The binder, a nanobody, covers a mostly helical face of a Myb-like domain-containing protein from flowering plants (Mesangiospermae). This surface mixes aliphatic, aromatic and charged side chains, and it takes in a short loop between two helices.

Target sequence: MSSSQSQGSTGTWTAKQNKAFEKALAVYDMDTPDRWSNIAKAVGGNKTAEEVKRHYDILVHDILFIESGGVPFPNYKDH

Starting nanobody: QVQLQESGGGLVQAGGSLRLSCAASGTTVSNKDFGWYRQAPGKEREFVATINSDGITTYADSVKGRFTISRDNAKNTVYLQMNSLKPEDTAVYYCAVVWIRGGIELYWGQGTQVTVSS

Modelled complex:
Amino acid sequence: MSSSQSQGSTGTWTAKQNKAFEKALAVYDMDTPDRWSNIAKAVGGNKTAEEVKRHYDILVHDILFIESGGVPFPNYKDH
Amino acid sequence: QVQLQESGGGLVQAGGSLRLSCAASGTTVSNKDFGWYRQAPGKEREFVATINSDGITTYADSVKGRFTISRDNAKNTVYLQMNSLKPEDTAVYYCAVVWIRGGIELYWGQGTQVTVSS
């Protein structure tokens, strides 16, 4: 099996990397053509655009996907 | 000023079909994720289906094979096709849109009633 650590860093993100990711999401919004590559540069640690997009997709999926009987959907009021 | 407007709910007999629409306005919804949720009286809101910007879908086990979520980005509209409806599908159905750009941007529709009679 080839080196999964160089391609599989998607499962491990440091607190510093996550903070950089959050800041970069504010700078490079959904309309930015190179969003994921720019965020990858900001996060560092050899994260690729693909790993960054996967990290994003997981976070958004978790927000949208709340099982019956699990943690309720986050309380962001409609007013 | 982001708004989601559901439509297509109503009364239907068991075994019937309905198609719900969720029209978005006030934002560009390209590359954003949508979900459908439902809440019956006295019950917790439960997940029904999601679709991401790449077209990847997920479904609650209770609706797999009966419900289909789809998207028309040109109309900023998401659909929920509901087939083989059962009385337990009776609920208010809500759509939601989410994306992250510094914080979580999450917006809900007002809901549309679906009532399935036995």
């Amino acid at each position: 099996m080839s080196s999964s650590q160089s391609q599989g860093s998607t499962g491990t993100w440091t607190a510093k990397q996550n903070k950089a990711f959050e800041k970069a999401l504010a700078v490079y919004d959904m309309d930015t053509p190179d969003r994921w590559s720019n965020i990858a540069k900001a996060v560092g640690g050899n994260k690729t655009a693909e790993e960054v997009k996967r990290h994003y997709d997981i976070l958004v999926h978790d927000i949208l996907f709340i099982e019956s009987g699990g943690v309720p959907f986050p309380n962001y009021k409609d007013h | 000023q982001v708004q989601l407007q559901e439509s297509g709910g109503g009364l239907v007999q068991a075994g019937g079909s309905l198609r719900l629409s969720c029209a978005a306005s006030g934002t560009t919804v390209s590359n954003k994720d949508f979900g459908w949720y439902r809440q019956a009286p006295g019950k917790e809101r439960e997940f029904v289906a999601t679709i991401n910007s790449d077209g990847i879908t997920t479904y609650a086990d209770s609706v797999k094979g009966r419900f289909t979520i789809s998207r028309d980005n040109a109309k900023n509209t998401v659909y929920l096709q509901m087939n083989s409806l059962k009385p337990e599908d009776t609920a208010v159905y809500y759509c939601a849109v989410v994306w992250i750009r510094g914080g979580i941007e999450l917006y809900w529709g007002q809901g549309t009633q679906v009532t399935v009679s036995s």

Every structure and every change in binding described here is a computed prediction, and none is a measurement. Residues are numbered sequentially along each chain, not by an antibody scheme. Each mutant is made from the working design, the best so far, and compared with it.

## Mutant 1: position 100

The predicted effect of I to P at position 100, in CDR3, is detrimental to binding. Neither the starting nanobody nor this mutant can be placed reliably on the target, so no contacts explain the result. Proline restricts the backbone and removes an amide hydrogen, which may not suit this loop.

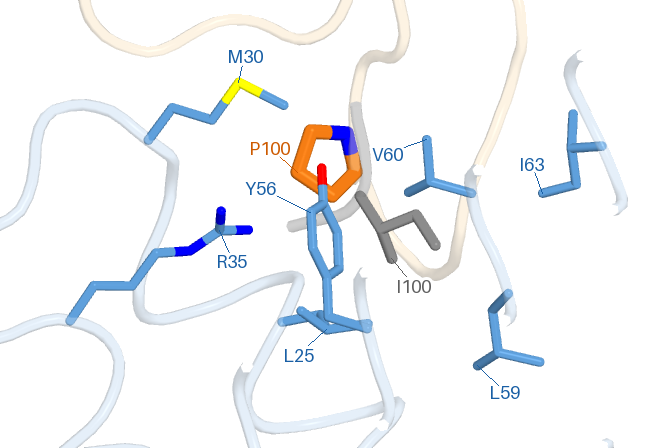
I to P at position 100, with the old side chain in gray, the new one in orange and target residues including L25, Y56 and V60 in blue. Only one of the repeated predictions is pictured each time, with dashes for its possible hydrogen bonds; some don't hold up in repeat predictions, and the text doesn't count them.

## Mutant 2: position 100

The mutant with I to W at position 100 is predicted to bind the target worse. Its binding mode is again uncertain, so there is no telling what the larger aromatic side chain meets. The starting nanobody remains the working design.

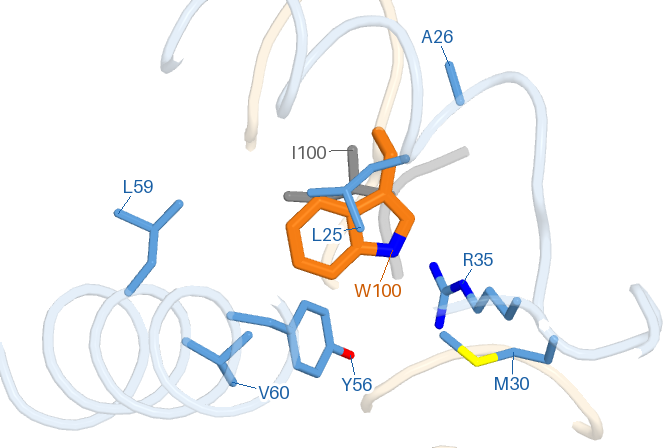
I to W at position 100, with target L25, Y56, L59 and V60.

## Mutant 3: position 101

Bearing R to E at position 101, in CDR3, the binder is expected to bind more strongly. A well-defined complex now emerges. Binder E101 makes a backbone-to-backbone hydrogen bond with target A26, hydrogen-bonds to the backbone of target M30 and rests against target D29.

That last contact brings two negative charges together, so simple charge pairing does not explain the gain. The hydrogen bonds, or the removal of the long arginine, may outweigh the repulsion. E101 is carried forward.

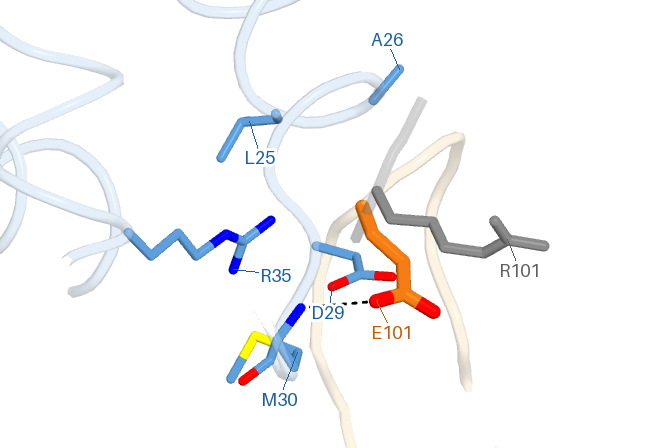
R to E at position 101, with target A26, D29 and M30.

## Mutant 4: positions 53, 100 and 105

The combined effect of S to I at position 53, I to W at position 100 and E to K at position 105 is computed to be favorable. In CDR2, binder residue 53 trades a hydrogen bond to target K53 for nonpolar contact with target M30, W36 and Y56. In CDR3, W100 keeps the isoleucine's packing against target L25, Y56 and V60 and adds F21 and L59, while giving up I63 and backbone hydrogen bonds to R35 and Y56. Binder K105 grazes target I63, whereas E105 has no lasting partner.

The nanobody also shifts on the target. Binder D33 gains a hydrogen bond to target Y56 and escapes the like charge of target D57, and binder T50 and T58 meet target F65. Binder K32 and F47 lose touch with target M30 and S68, respectively. All three substitutions are kept, though this comparison cannot divide the credit.

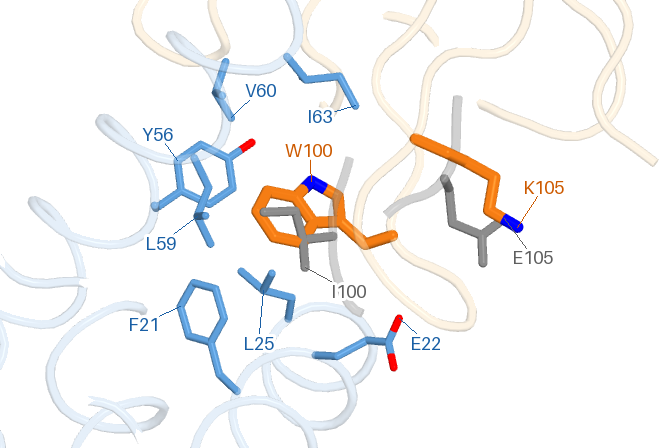
I to W at position 100 and E to K at position 105, with the old binder laid onto the new pose, beside target F21, L25, Y56 and I63.

## Mutant 5: position 33

The mutant with D to I at position 33, in CDR1, is predicted to bind far worse. Binder D33 hydrogen-bonds to target Y56 and lies against target Y56 and V60, while the mutant has no dependable placement. An isoleucine side chain cannot accept a hydrogen bond, which suggests that this polar link helps position the nanobody.

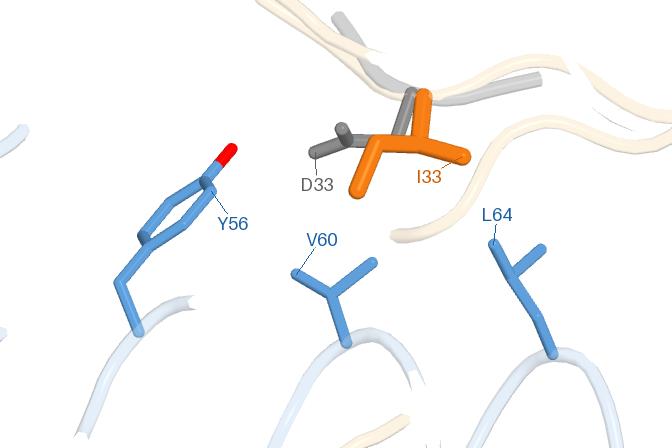
D to I at position 33, laid onto the earlier design's pose, with target Y56, V60 and L64.

## Mutant 6: position 53

With I to S at position 53, the binder is expected to bind much less strongly. Binder I53 touches target M30, W36 and Y56, but serine reaches only M30. This reversal isolates one substitution from mutant 4 and shows that I53 matters in the working design, probably because it covers a methionine and two aromatic rings that a small polar group cannot span.

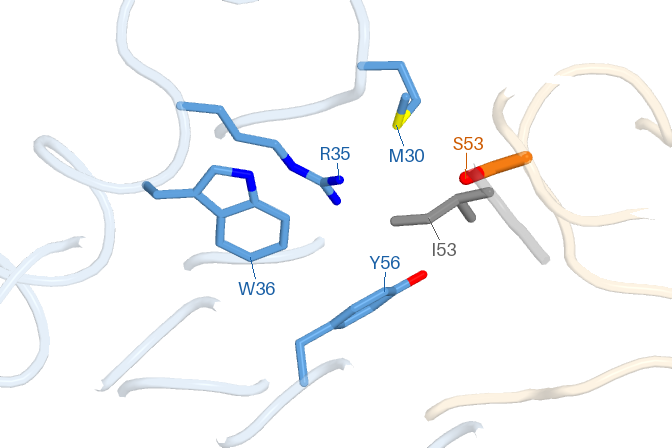
I to S at position 53, with target M30, W36 and Y56.

## Mutant 7: positions 31, 54 and 103

The predicted effect of N to V at position 31, D to E at position 54 and G to Y at position 103 is strongly detrimental. In the working design, binder N31 hydrogen-bonds to the backbone of target M30, binder D54 forms a salt bridge with target K53, and the backbone of binder G103 bonds to target E22. The mutant has no clear binding mode. A polar contact in each CDR is put at risk, and any of them could account for the loss.

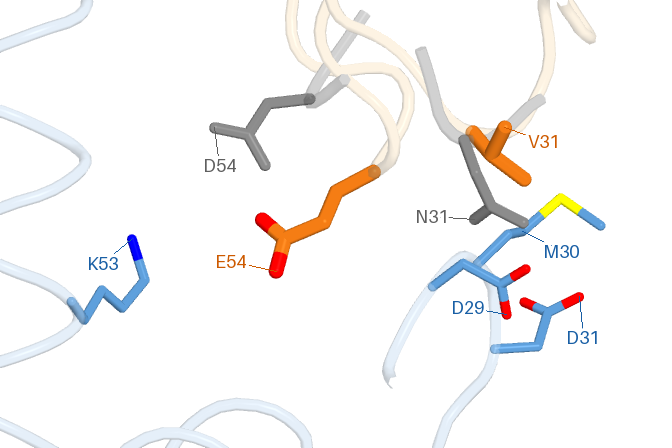
N to V at position 31 and D to E at position 54, with target D29, M30, D31 and K53.

## Mutant 8: position 50

The mutant with T to S at position 50, in CDR2, is modelled as binding about as well. Threonine sits against target L64 and F65, which serine only brushes, and binder I53 loses contact with target M30. The threonine's methyl group apparently contributes little. The working design keeps T50.

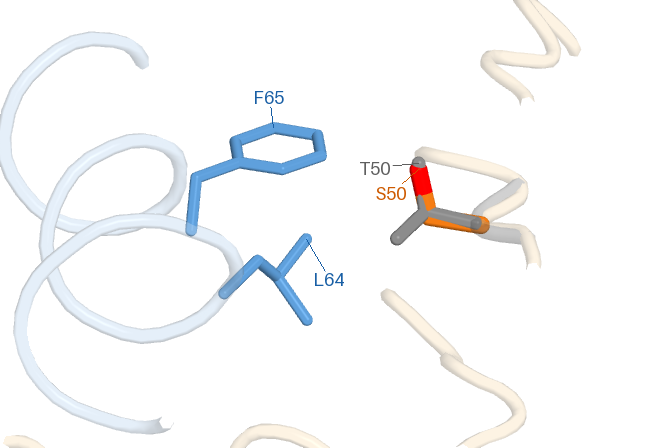
T to S at position 50, with the old binder laid onto the new pose, beside target L64 and F65.

## Mutant 9: positions 32, 53 and 104

Bearing K to R at position 32, I to S at position 53 and I to L at position 104, the binder is predicted to bind much less strongly. Binder residue 32 has no stable partner in either form. Binder S53 hydrogen-bonds to target Y56 in place of the isoleucine's nonpolar contacts. Binder L104 retains target L59 and I63 but loses V60, as does binder V98. Given mutant 6, serine at 53 could be enough to explain the drop, although the other substitutions may contribute.

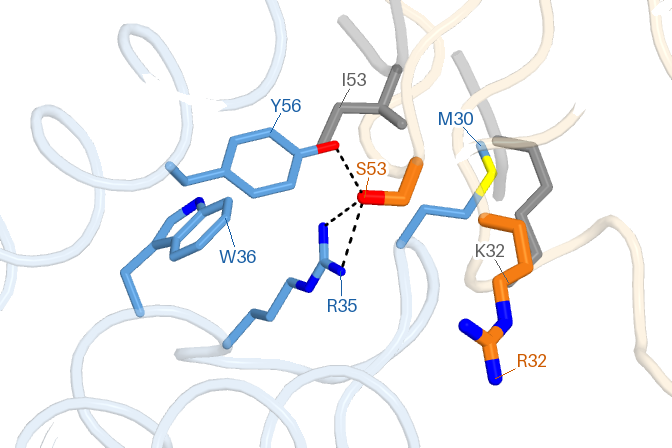
I to S at position 53 and K to R at position 32, with target M30, W36 and Y56.

## Mutant 10: position 103

The computed effect of G to W at position 103, in CDR3, is detrimental. The glycine's backbone hydrogen bond to target E22 disappears, and tryptophan makes only glancing contact with that residue. Glycine may allow a backbone shape or a close approach that is harder to achieve with a side chain.

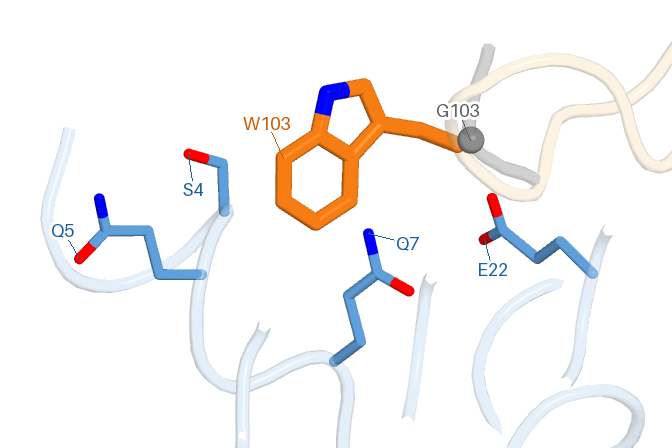
G to W at position 103, with target S4, Q5, Q7 and E22.

## Mutant 11: positions 35, 103 and 105

The mutant with G to P at position 35, G to Q at position 103 and K to I at position 105 is predicted to bind far worse. Beforehand, binder G35 and K105 only skim target L64 and I63, respectively, while binder G103 bonds to target E22. Afterwards, no reliable complex emerges. Replacing G103 may hurt again, and proline may distort the strand at the end of CDR1, but the effects cannot be separated.

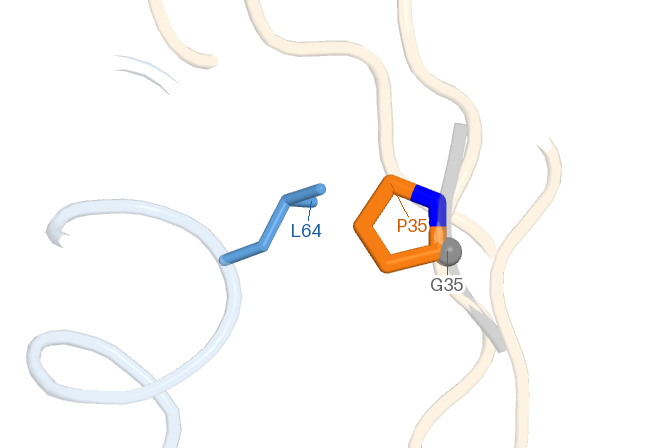
G to P at position 35, laid onto the earlier design's pose, with target L64.

## Mutant 12: positions 98, 102 and 104

With V to I at position 98, G to L at position 102 and I to L at position 104, the binder is expected to bind much less strongly. In the working design's CDR3, V98 contacts target V60, I63 and L64, I104 contacts target L59, V60 and I63, and the G102 backbone bonds to target E22. The mutant's placement is uncertain. Added bulk may crowd a loop that already fits closely, though no single substitution can be blamed.

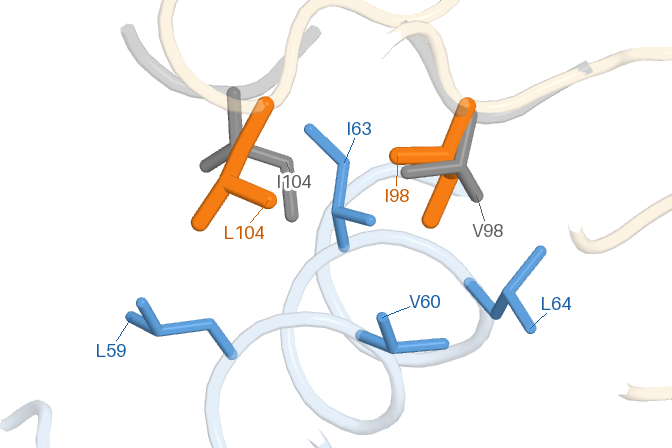
I to L at position 104 and V to I at position 98, laid onto the earlier design's pose, with target L59, V60, I63 and L64.

## Mutant 13: position 30

The predicted effect of S to R at position 30, in CDR1, is favorable. Serine hardly reaches target M30, whereas arginine lies against it and forms a salt bridge with target D31. A long side chain with a positive tip plausibly suits this loop, where a methionine adjoins an acid. Elsewhere, binder W100 gains contact with target E22, and binder I53 loses target M30. R30 joins the working design.

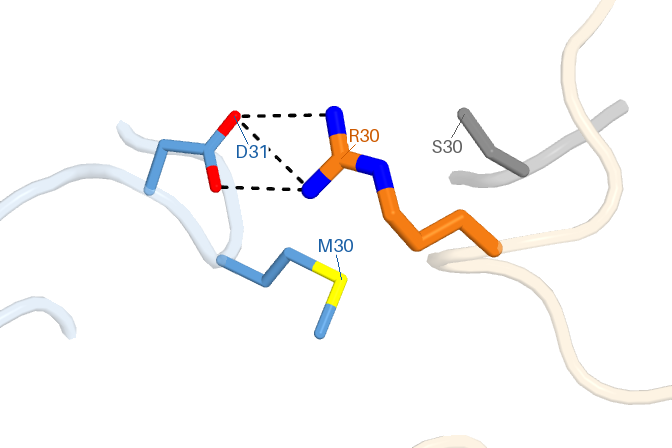
S to R at position 30, with target M30 and D31.

## Mutant 14: position 33

The mutant with D to I at position 33, now alongside binder R30, is predicted to bind far worse. As in mutant 5, the aspartate's contacts with target Y56 and V60 give way to an ill-defined complex. The added salt bridge apparently cannot make up for losing D33.

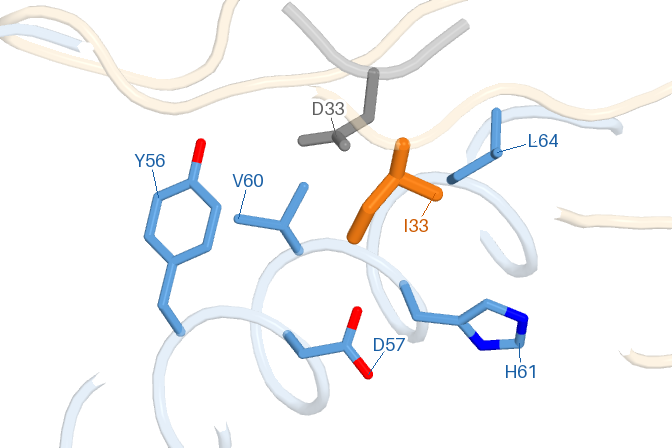
D to I at position 33, with target Y56, D57 and V60.

## Mutant 15: position 32

Bearing K to R at position 32, in CDR1, the binder is computed to bind more strongly. Neither side chain touches the target consistently, so direct contacts do not explain the gain. It may come from nearby adjustments: binder N31 gains a hydrogen bond to the backbone of target M30, binder I53 regains target M30, and binder W100 exchanges target E22 for V60, which binder I104 releases. R32 is carried forward. It is also part of mutant 9, a reminder that a losing combination can contain a useful substitution.

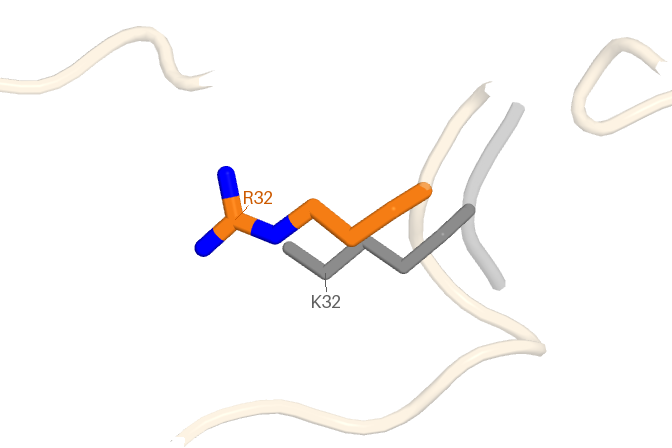
K to R at position 32, with no target residue close enough to be drawn.

## Mutant 16: position 55

The predicted effect of G to D at position 55, in CDR2, is about neutral. Neither residue makes lasting contact with the target, so the added charge probably faces solvent. The working design keeps G55.

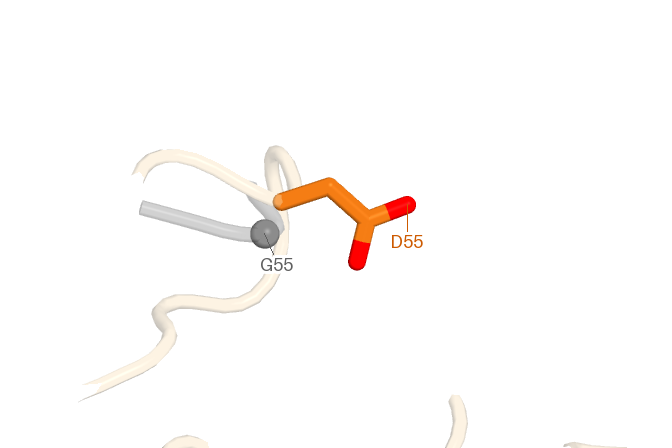
G to D at position 55, with no target residue near enough to appear.

## Mutant 17: positions 100, 103 and 106

The mutant with W to S at position 100, G to N at position 103 and L to I at position 106 is expected to bind far worse. Binder W100 spans target F21, L25, Y56, L59 and V60; serine keeps only Y56 and adds hydrogen bonds to target R35. Binder N103 lacks the glycine's bond to target E22, and binder I106 keeps target I63 while adding F73.

The nanobody shifts, parting binder D33 from target Y56 and bringing binder E101 near the like charge of target D29. The new contacts seem a poor trade for the lost packing and bonds, although each substitution's share is unknown.

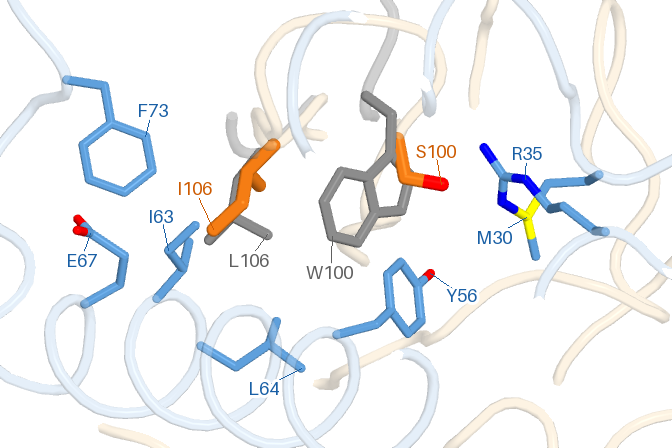
W to S at position 100 and L to I at position 106, with the old binder laid onto the new pose, beside target R35, Y56, I63 and F73.

## Mutant 18: positions 53, 100 and 105

With I to L at position 53, W to R at position 100 and K to F at position 105, the binder is predicted to bind much less strongly. In the working design, I53 and W100 cover nonpolar surface around target Y56, while binder K105 is peripheral. The mutant cannot be placed with confidence. Putting a charged arginine against that surface is a plausible cause, but it is not tested alone.

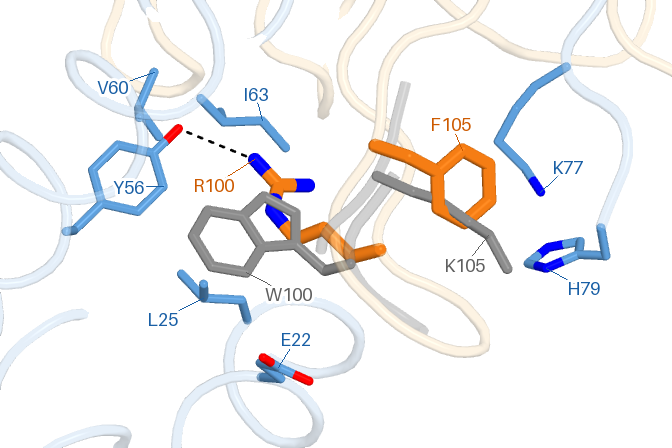
W to R at position 100 and K to F at position 105, with target L25, Y56, V60 and I63.

## The best design and what the target favors

The best design is mutant 15, which differs from the start by carrying R30, R32, I53, W100, E101 and K105. It is predicted to bind far better than the starting nanobody, through a confidently modelled interface.

Final sequence: QVQLQESGGGLVQAGGSLRLSCAASGTTVRNRDFGWYRQAPGKEREFVATINIDGITTYADSVKGRFTISRDNAKNTVYLQMNSLKPEDTAVYYCAVVWWEGGIKLYWGQGTQVTVSS

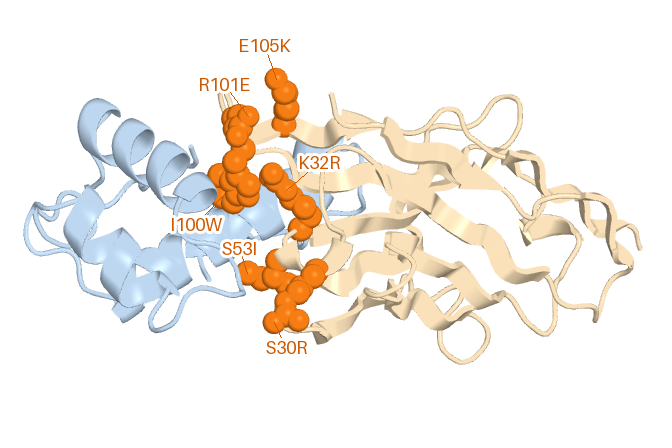
The whole final complex, with the target in pale blue, the binder in pale orange and the side chains that differ from the start as orange spheres.

The predictions favor a binder that covers the target's nonpolar helical face with closely fitting hydrophobic side chains. Binder I53, against target M30, W36 and Y56, has the most direct support. Binder W100 covers the patch around target F21, L25 and L59, although it is unfavorable alone in the starting nanobody and no mutant isolates a benefit from it. Binder V98, I104 and L106 gather around target I63. Binder F47, T50 and T58 meet target F65, with serine tolerated at 50, and binder Y37 bonds to the backbone of target L64.

Around this core, the predictions favor specific polar partners: aspartate at binder position 33 for target Y56, arginine at 30 for target D31, and glycine at 103 for a backbone bond to target E22. Binder N31 and D54 add polar links that are not tested singly. Glutamate at 101 and arginine at 32 are also preferred, although neither is a steady contact in the final complex.

The predictions argue against isoleucine at 33, serine at 53 and tryptophan at 103. On the weaker evidence of combined substitutions, they also argue against a small polar or charged residue at 100 and against extra bulk at 98 and 102.